# Tuning a nanobody against the bacterial DNA repair protein RadC

The nanobody covers a patch of RadC made of an acidic helix, a short strand beside it, and the neighbouring loops. The structures here are all models, and every call on binding is a prediction drawn from them, with nothing measured.

Target sequence: MSDNTTIEPSPSLAEVKLSYKSKKPTGSFPQVTSPDEAEQVLRQVWNNDHIQLREEFVVLLLNNNKHCIGWSKISSGGTTATIVDPSAIFQVALLANATSIVVAHNHPSGNLDPSKADKTLTQRIKKSGDMLGITLEDHIILTADGYVSFRAKGLL

Starting nanobody: EVQLLESGGGLVQPGGSLRLSCAASGRTFDISAMGWFRQAPGKGREFVATIRWSFGRTYYGDSVKGRFTISRDNSKNTAYLQMNSLRAEDTAVYYCAAQDEAGGSLRLPEYFAYWGQGTQVTVSS

The predicted pose of the binder on its target:
Amino acid sequence: MSDNTTIEPSPSLAEVKLSYKSKKPTGSFPQVTSPDEAEQVLRQVWNNDHIQLREEFVVLLLNNNKHCIGWSKISSGGTTATIVDPSAIFQVALLANATSIVVAHNHPSGNLDPSKADKTLTQRIKKSGDMLGITLEDHIILTADGYVSFRAKGLL
Amino acid sequence: EVQLLESGGGLVQPGGSLRLSCAASGRTFDISAMGWFRQAPGKGREFVATIRWSFGRTYYGDSVKGRFTISRDNSKNTAYLQMNSLRAEDTAVYYCAAQDEAGGSLRLPEYFAYWGQGTQVTVSS
Repeated sequence: MSDNTTIEPSPSLAEVKLSYKSKKPTGSFPQVTSPDEAEQVLRQVWNNDHIQLREEFVVLLLNNNKHCIGWSKISSGGTTATIVDPSAIFQVALLANATSIVVAHNHPSGNLDPSKADKTLTQRIKKSGDMLGITLEDHIILTADGYVSFRAKGLL
Repeated sequence: EVQLLESGGGLVQPGGSLRLSCAASGRTFDISAMGWFRQAPGKGREFVATIRWSFGRTYYGDSVKGRFTISRDNSKNTAYLQMNSLRAEDTAVYYCAAQDEAGGSLRLPEYFAYWGQGTQVTVSS
């Protein structure tokens, strides 16, 4: 069919398409139903060279059965949680068709106490997720020696 | 509430071995880690070893690394500390501790919510 035509009429507008594809059946992905399970997945995806070097922010993307179907690093080298753009979190969550998320950031110093900025950002993410039908299951602060769970501390 | 029942302490000669046990009861599904701290007279509590409950990742204090091995049996809600090549400086009260799912440092005692009564380990020639 065709002939030697090298040019087709272009649409006057861009077409946006969404897709998500994994190499493995969904049931083979880890379940994330507790802070301990979240920590396990986070340590598998986190660059260990960065945990004590600079703050990074990560989202884990969960389906209805709480399997982690994907993850994304949202920011790197930020100085505070206020640099994190909530829209970037939900862009990836919506594209992956996640129904819930876990967010995490590290404290290079080893300090496990949530800051006021961390708490404020967590509330913003929760409210945005509630409006979009995407549950914020937890916010994990990660250090080299441990983690803190906002949900288990009653902060979420 | 979680209760921790410790056993296995005693008197041993240098170079000998002991095995400590810590059985958890009560609301054990909240436990994210268990481990041991030790306290010699006049000193603060020193981190010995911890294990993540669900996945078995282990952490050791520098003074015991290579000589002590921590393990757990989830079916019995019990952690074990195998202490080999014991030295006089290992003499202390050993406290079993558990961290809940709120988390915290696995090396600092203030992040552990549950504590056993302690068991004496004495290494004496």

Numbering runs sequentially along each chain, with no antibody scheme. Substitutions are always in the nanobody, and each mutant is compared with its parent, the best design up to that point.

## The loops over the helix and strand

Against the target, R52I/G103M is predicted to perform far worse than the parent. R52, in CDR2, forms salt bridges with the target's D36 and E39 and rests against its Y147, which G103 in CDR3 only grazes. The mutant has no reliable pose. Isoleucine cannot pair with those acids, though methionine's added bulk may also matter.

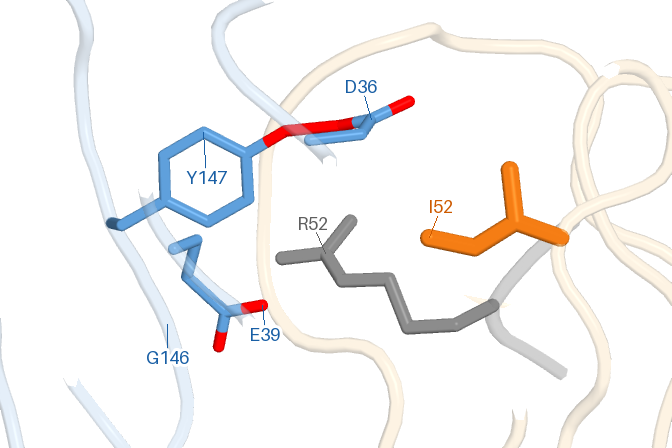
R52I near the target's D36, E39 and Y147, with the old side chain gray, the new one orange and target residues blue. Dashes in these pictures mark polar contacts in a single prediction; some don't hold up in repeat predictions, and the text doesn't count them.

For R57K/G104N, predicted binding is much lower. R57, in CDR2, hydrogen-bonds to the target's Q40, while G104, in CDR3, pairs backbone to backbone with the target's Y147. No dependable complex emerges. Lysine keeps the charge, so I suspect the loss of glycine's small size and backbone freedom.

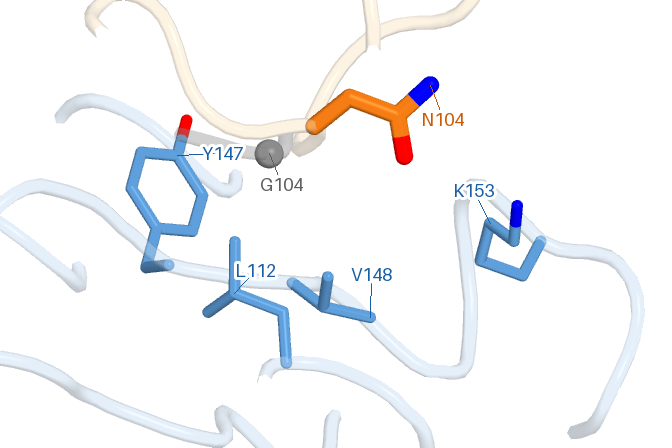
G104N with the target's L112, Y147, V148 and K153.

Looking at S32D/E101Q, the computed verdict is strongly unfavorable. S32, in CDR1, sits at the edge of the target's D36 and Y147, and E101, in CDR3, touches its P35. The model cannot place this mutant with confidence. An aspartate beside D36 could be repulsive, but its effect cannot be separated from the glutamine's.

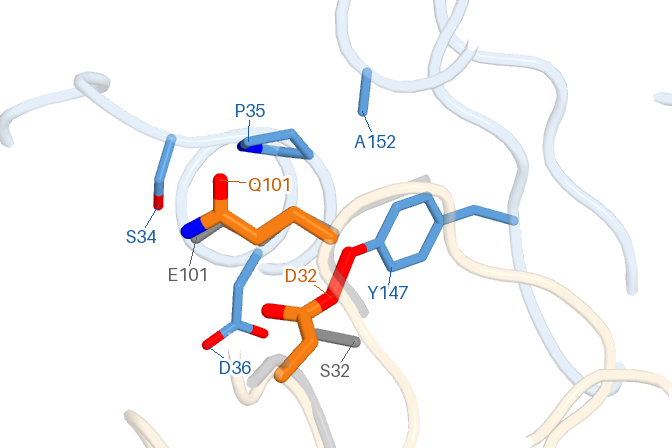
S32D/E101Q with the target's P35, D36 and Y147.

## Along the target's strand and its surroundings

A102F/L106F is a probable impairment in the model. In CDR3, F106 keeps leucine's backbone hydrogen bond to the target's D145 and adds contact with D145, G146 and Y147. F102 still touches the target's A152 but loses alanine's backbone bond to S149, and E101 leaves the target's P35. Extra packing apparently does not make up for disturbed strand pairing.

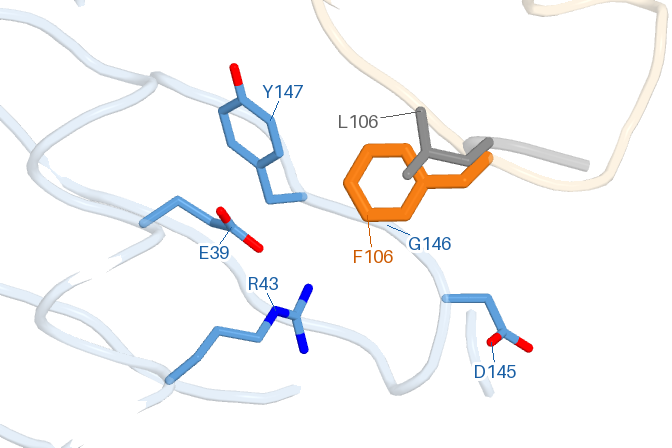
L106F with the target's D145, G146 and Y147.

If R107K/Y111W is tested, it is expected to come out ahead of the parent. K107 keeps arginine's salt bridge to the target's D145. Further along CDR3, tyrosine touched the target's L112, whereas tryptophan reaches both L112 and V148. A larger ring on this hydrophobic patch plausibly explains the gain, though the substitutions come as a pair. Both carry forward.

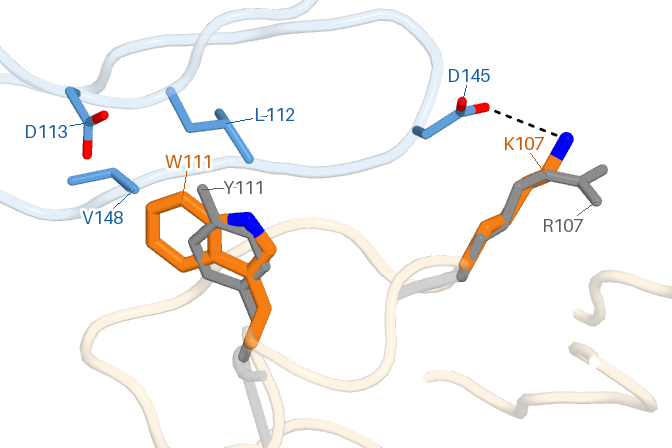
R107K/Y111W with the target's L112, D145 and V148.

Once F55L/G104E is made, the predicted interaction is badly undermined. F55, in CDR2, lies across the target's D36, E37 and Q40, and G104 bonds to its strand. The mutant finds no convincing pose. Leucine offers less surface, and glutamate puts bulk and charge where glycine had neither, so either could contribute.

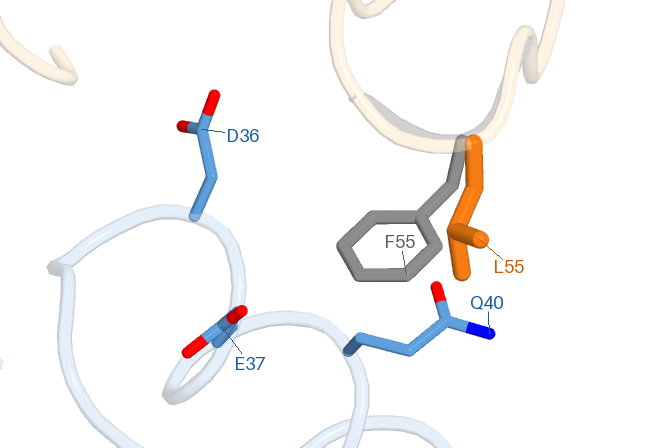
F55L overlaid on the parent's pose, with the target's D36, E37 and Q40.

Against the target, L106I/K107R is predicted to perform on par with the parent. I106 keeps the backbone bond to the target's D145 and adds some contact with it, while R107 makes the same salt bridge as lysine. Either positive residue seems to serve, which hints that W111 drove the earlier gain. The parent stays.

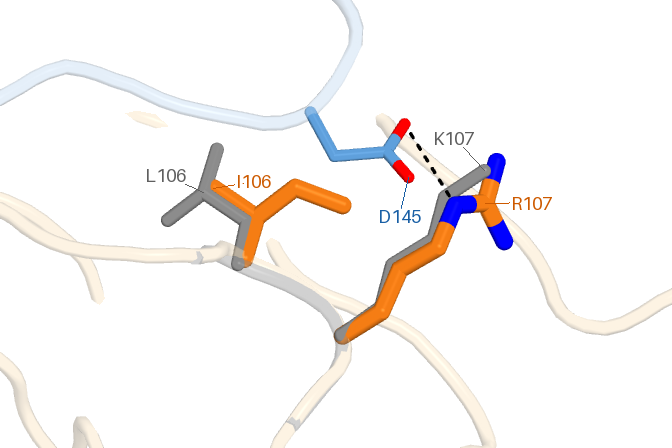
L106I/K107R beside the target's D145.

## Around the target's D36, D145 and Y147

For R52N/G103P, computed binding is far lower. In this parent, R52 pairs with the target's E39 and leans on Y147. Asparagine is short and neutral, while proline restricts the backbone just before G104. With no trustworthy pose for the mutant, both explanations remain open.

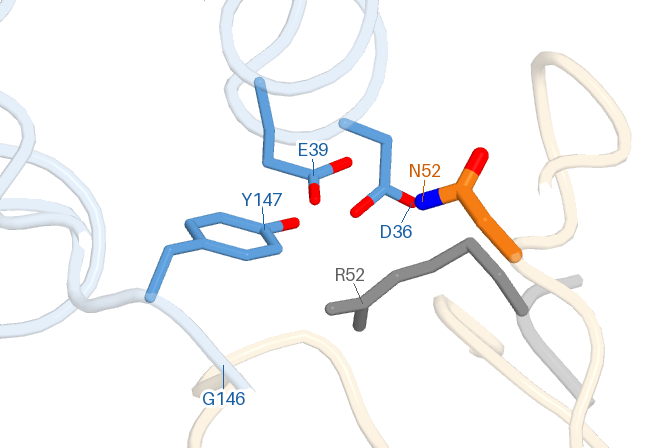
R52N with the target's D36, E39 and Y147.

Looking at I31T/S54Y, the predicted verdict is very unfavorable. I31, in CDR1, only brushes the target's D36, but S54, in CDR2, hydrogen-bonds to it. The modelled complex becomes uncertain. A rigid tyrosine ring may fit poorly in serine's place, or I31 may help shape its own loop.

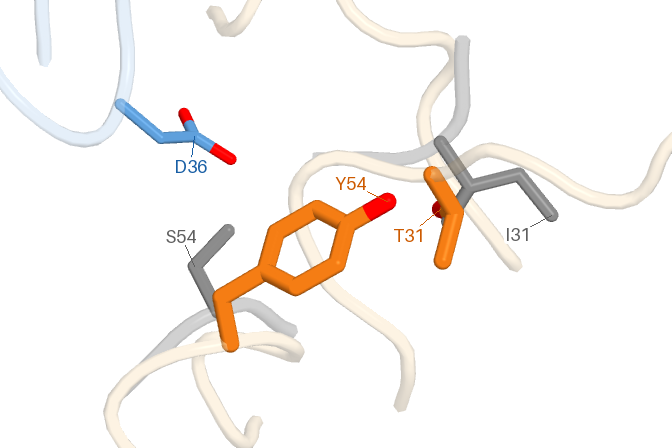
I31T/S54Y beside the target's D36.

S32R/S105E is a likely impairment, as computed. R32 turns a marginal contact into a salt bridge with the target's D36, but E105 brings a negative charge against its D145, which serine only skimmed. CDR3 also rearranges. G103 gains a backbone bond to the target's Y147 and A102 takes over P35 from E101, but A102 loses S149 and A152. The repulsion and rearrangement seem to outweigh the new salt bridge.

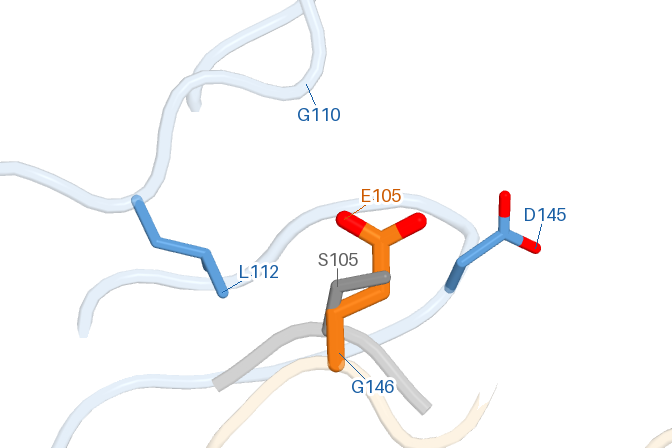
S105E with the target's L112, D145 and G146.

If R57L/G104A is tested, it is expected to fall far behind the parent. R57 has only a faint contact with the target's R43 here, while G104 still bonds to Y147. No credible pose results. Asparagine, glutamate and now alanine at 104 all accompany the same collapse, suggesting that even a methyl group is too much, although none is tested alone.

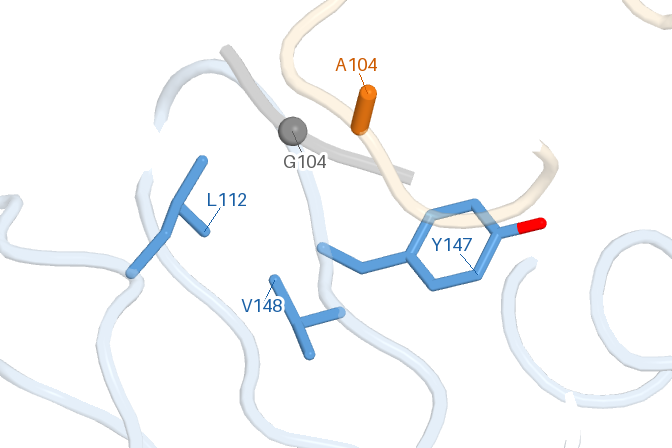
G104A with the target's L112, Y147 and V148.

Once S32L/R52Y is made, the modelled interaction is severely weakened. Leucine adds hydrophobic bulk near the target's D36, and tyrosine cannot replace R52's salt bridge to E39. The pose is again unreliable. Every mutant lacking R52 fares this way, which points to the arginine, though each carries a second substitution.

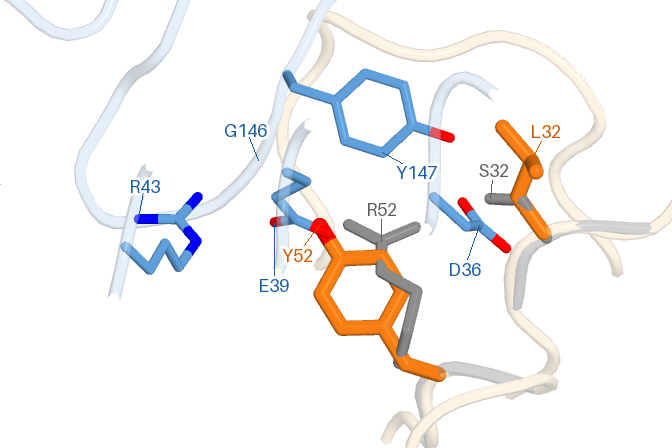
S32L/R52Y overlaid on the parent's pose, with the target's D36, E39 and Y147.

## The face of the acidic helix

Against the target, S54R/E101D is predicted to perform better than the parent. R54 trades serine's bond to the target's D36 for a hydrogen bond to S34 and a salt bridge with E37. D101 gives up glutamate's contact with the target's P35 and gains a backbone hydrogen bond to Y147, while R57 settles against the target's R43. A long, positive side chain should suit this helix, but either substitution could be responsible. This mutant becomes the parent.

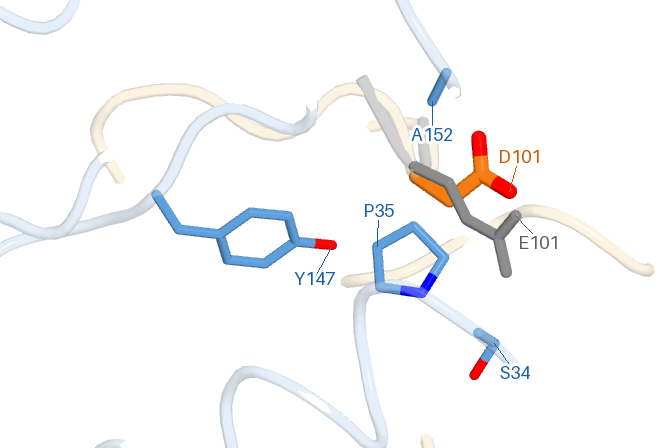
E101D with the target's S34, P35 and Y147.

For F55I/A102V, predicted binding is lower. Of phenylalanine's partners on the target, D36, E37 and Q40, isoleucine keeps only Q40. V102 retains the bond to the target's S149 and adds contact with K153. Meanwhile R54 shifts toward the target's D36 and loses its E37 salt bridge, D101 ends up near the like charge of D36, and R57 leaves R43. The cost may lie in thinner helix coverage or in the larger residue at 102.

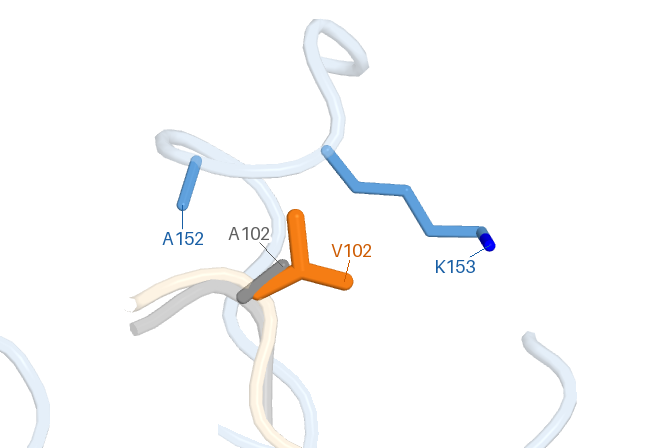
A102V with the target's A152 and K153.

Looking at F55V/Y59G, the computed verdict is favorable. V55 keeps the target's E37 and Q40 but gives up D36. Y59, in CDR2, only skirted the target's E39, R43 and A144, and glycine makes no lasting contact. S32 gains a hydrogen bond to the target's Y147, R57 leaves R43, and R54 moves from E37 toward S34 and D36. Smaller side chains may let the loops reseat, but the contacts do not fully explain the gain. Both substitutions are kept.

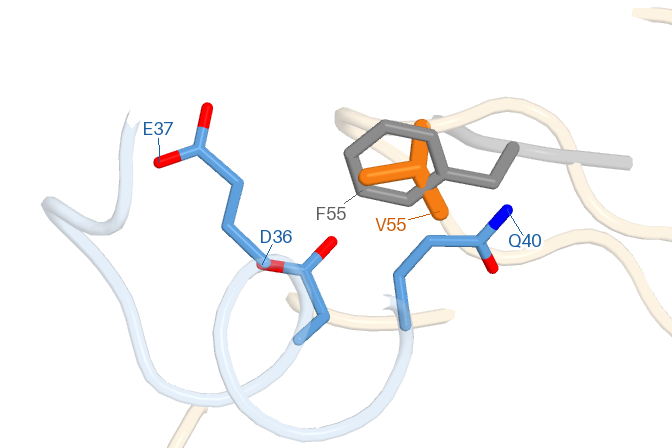
F55V with the target's D36, E37 and Q40.

## The whole interface

That last mutant is the best design overall. It carries S54R/F55V/Y59G/E101D/R107K/Y111W, has a confidently modelled interface, and is predicted to bind far better than the starting nanobody.

Final nanobody: EVQLLESGGGLVQPGGSLRLSCAASGRTFDISAMGWFRQAPGKGREFVATIRWRVGRTGYGDSVKGRFTISRDNSKNTAYLQMNSLRAEDTAVYYCAAQDDAGGSLKLPEWFAYWGQGTQVTVSS

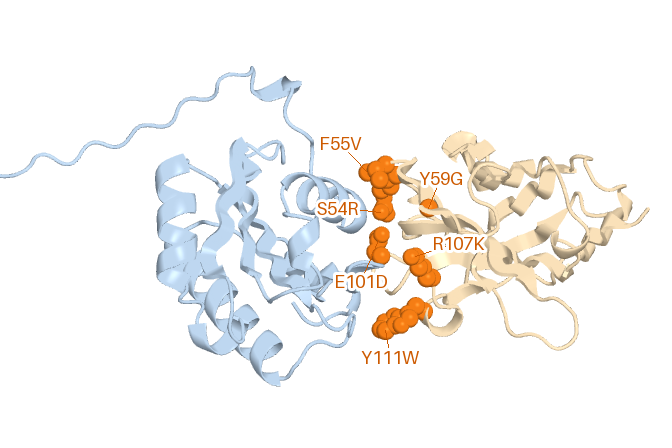
The final complex, with the target pale blue, the nanobody pale orange and the side chains that differ from the start as orange spheres.

The predictions favor positive charge facing the target's acids: arginine at 52 for E39, arginine at 54 for D36 or E37, and lysine or arginine at 107 for D145. R57 also reaches the target's E39 and Q40 in the final model. Along the strand, they favor backbone bonds from A102, G104 and L106 to the target's S149, Y147 and D145, with alanine kept at 102 and glycine at 104.

The target's L112 suits a large aromatic at 111, while valine at 55 is enough for E37 and Q40, at least alongside G59. Serine at 32 and aspartate at 101 supply hydrogen bonds to the target's Y147.

The models argue against replacing R52, enlarging positions 102 to 104, or placing acids at 32 or 105. Because every mutant carries two substitutions, these single-position preferences remain inferences.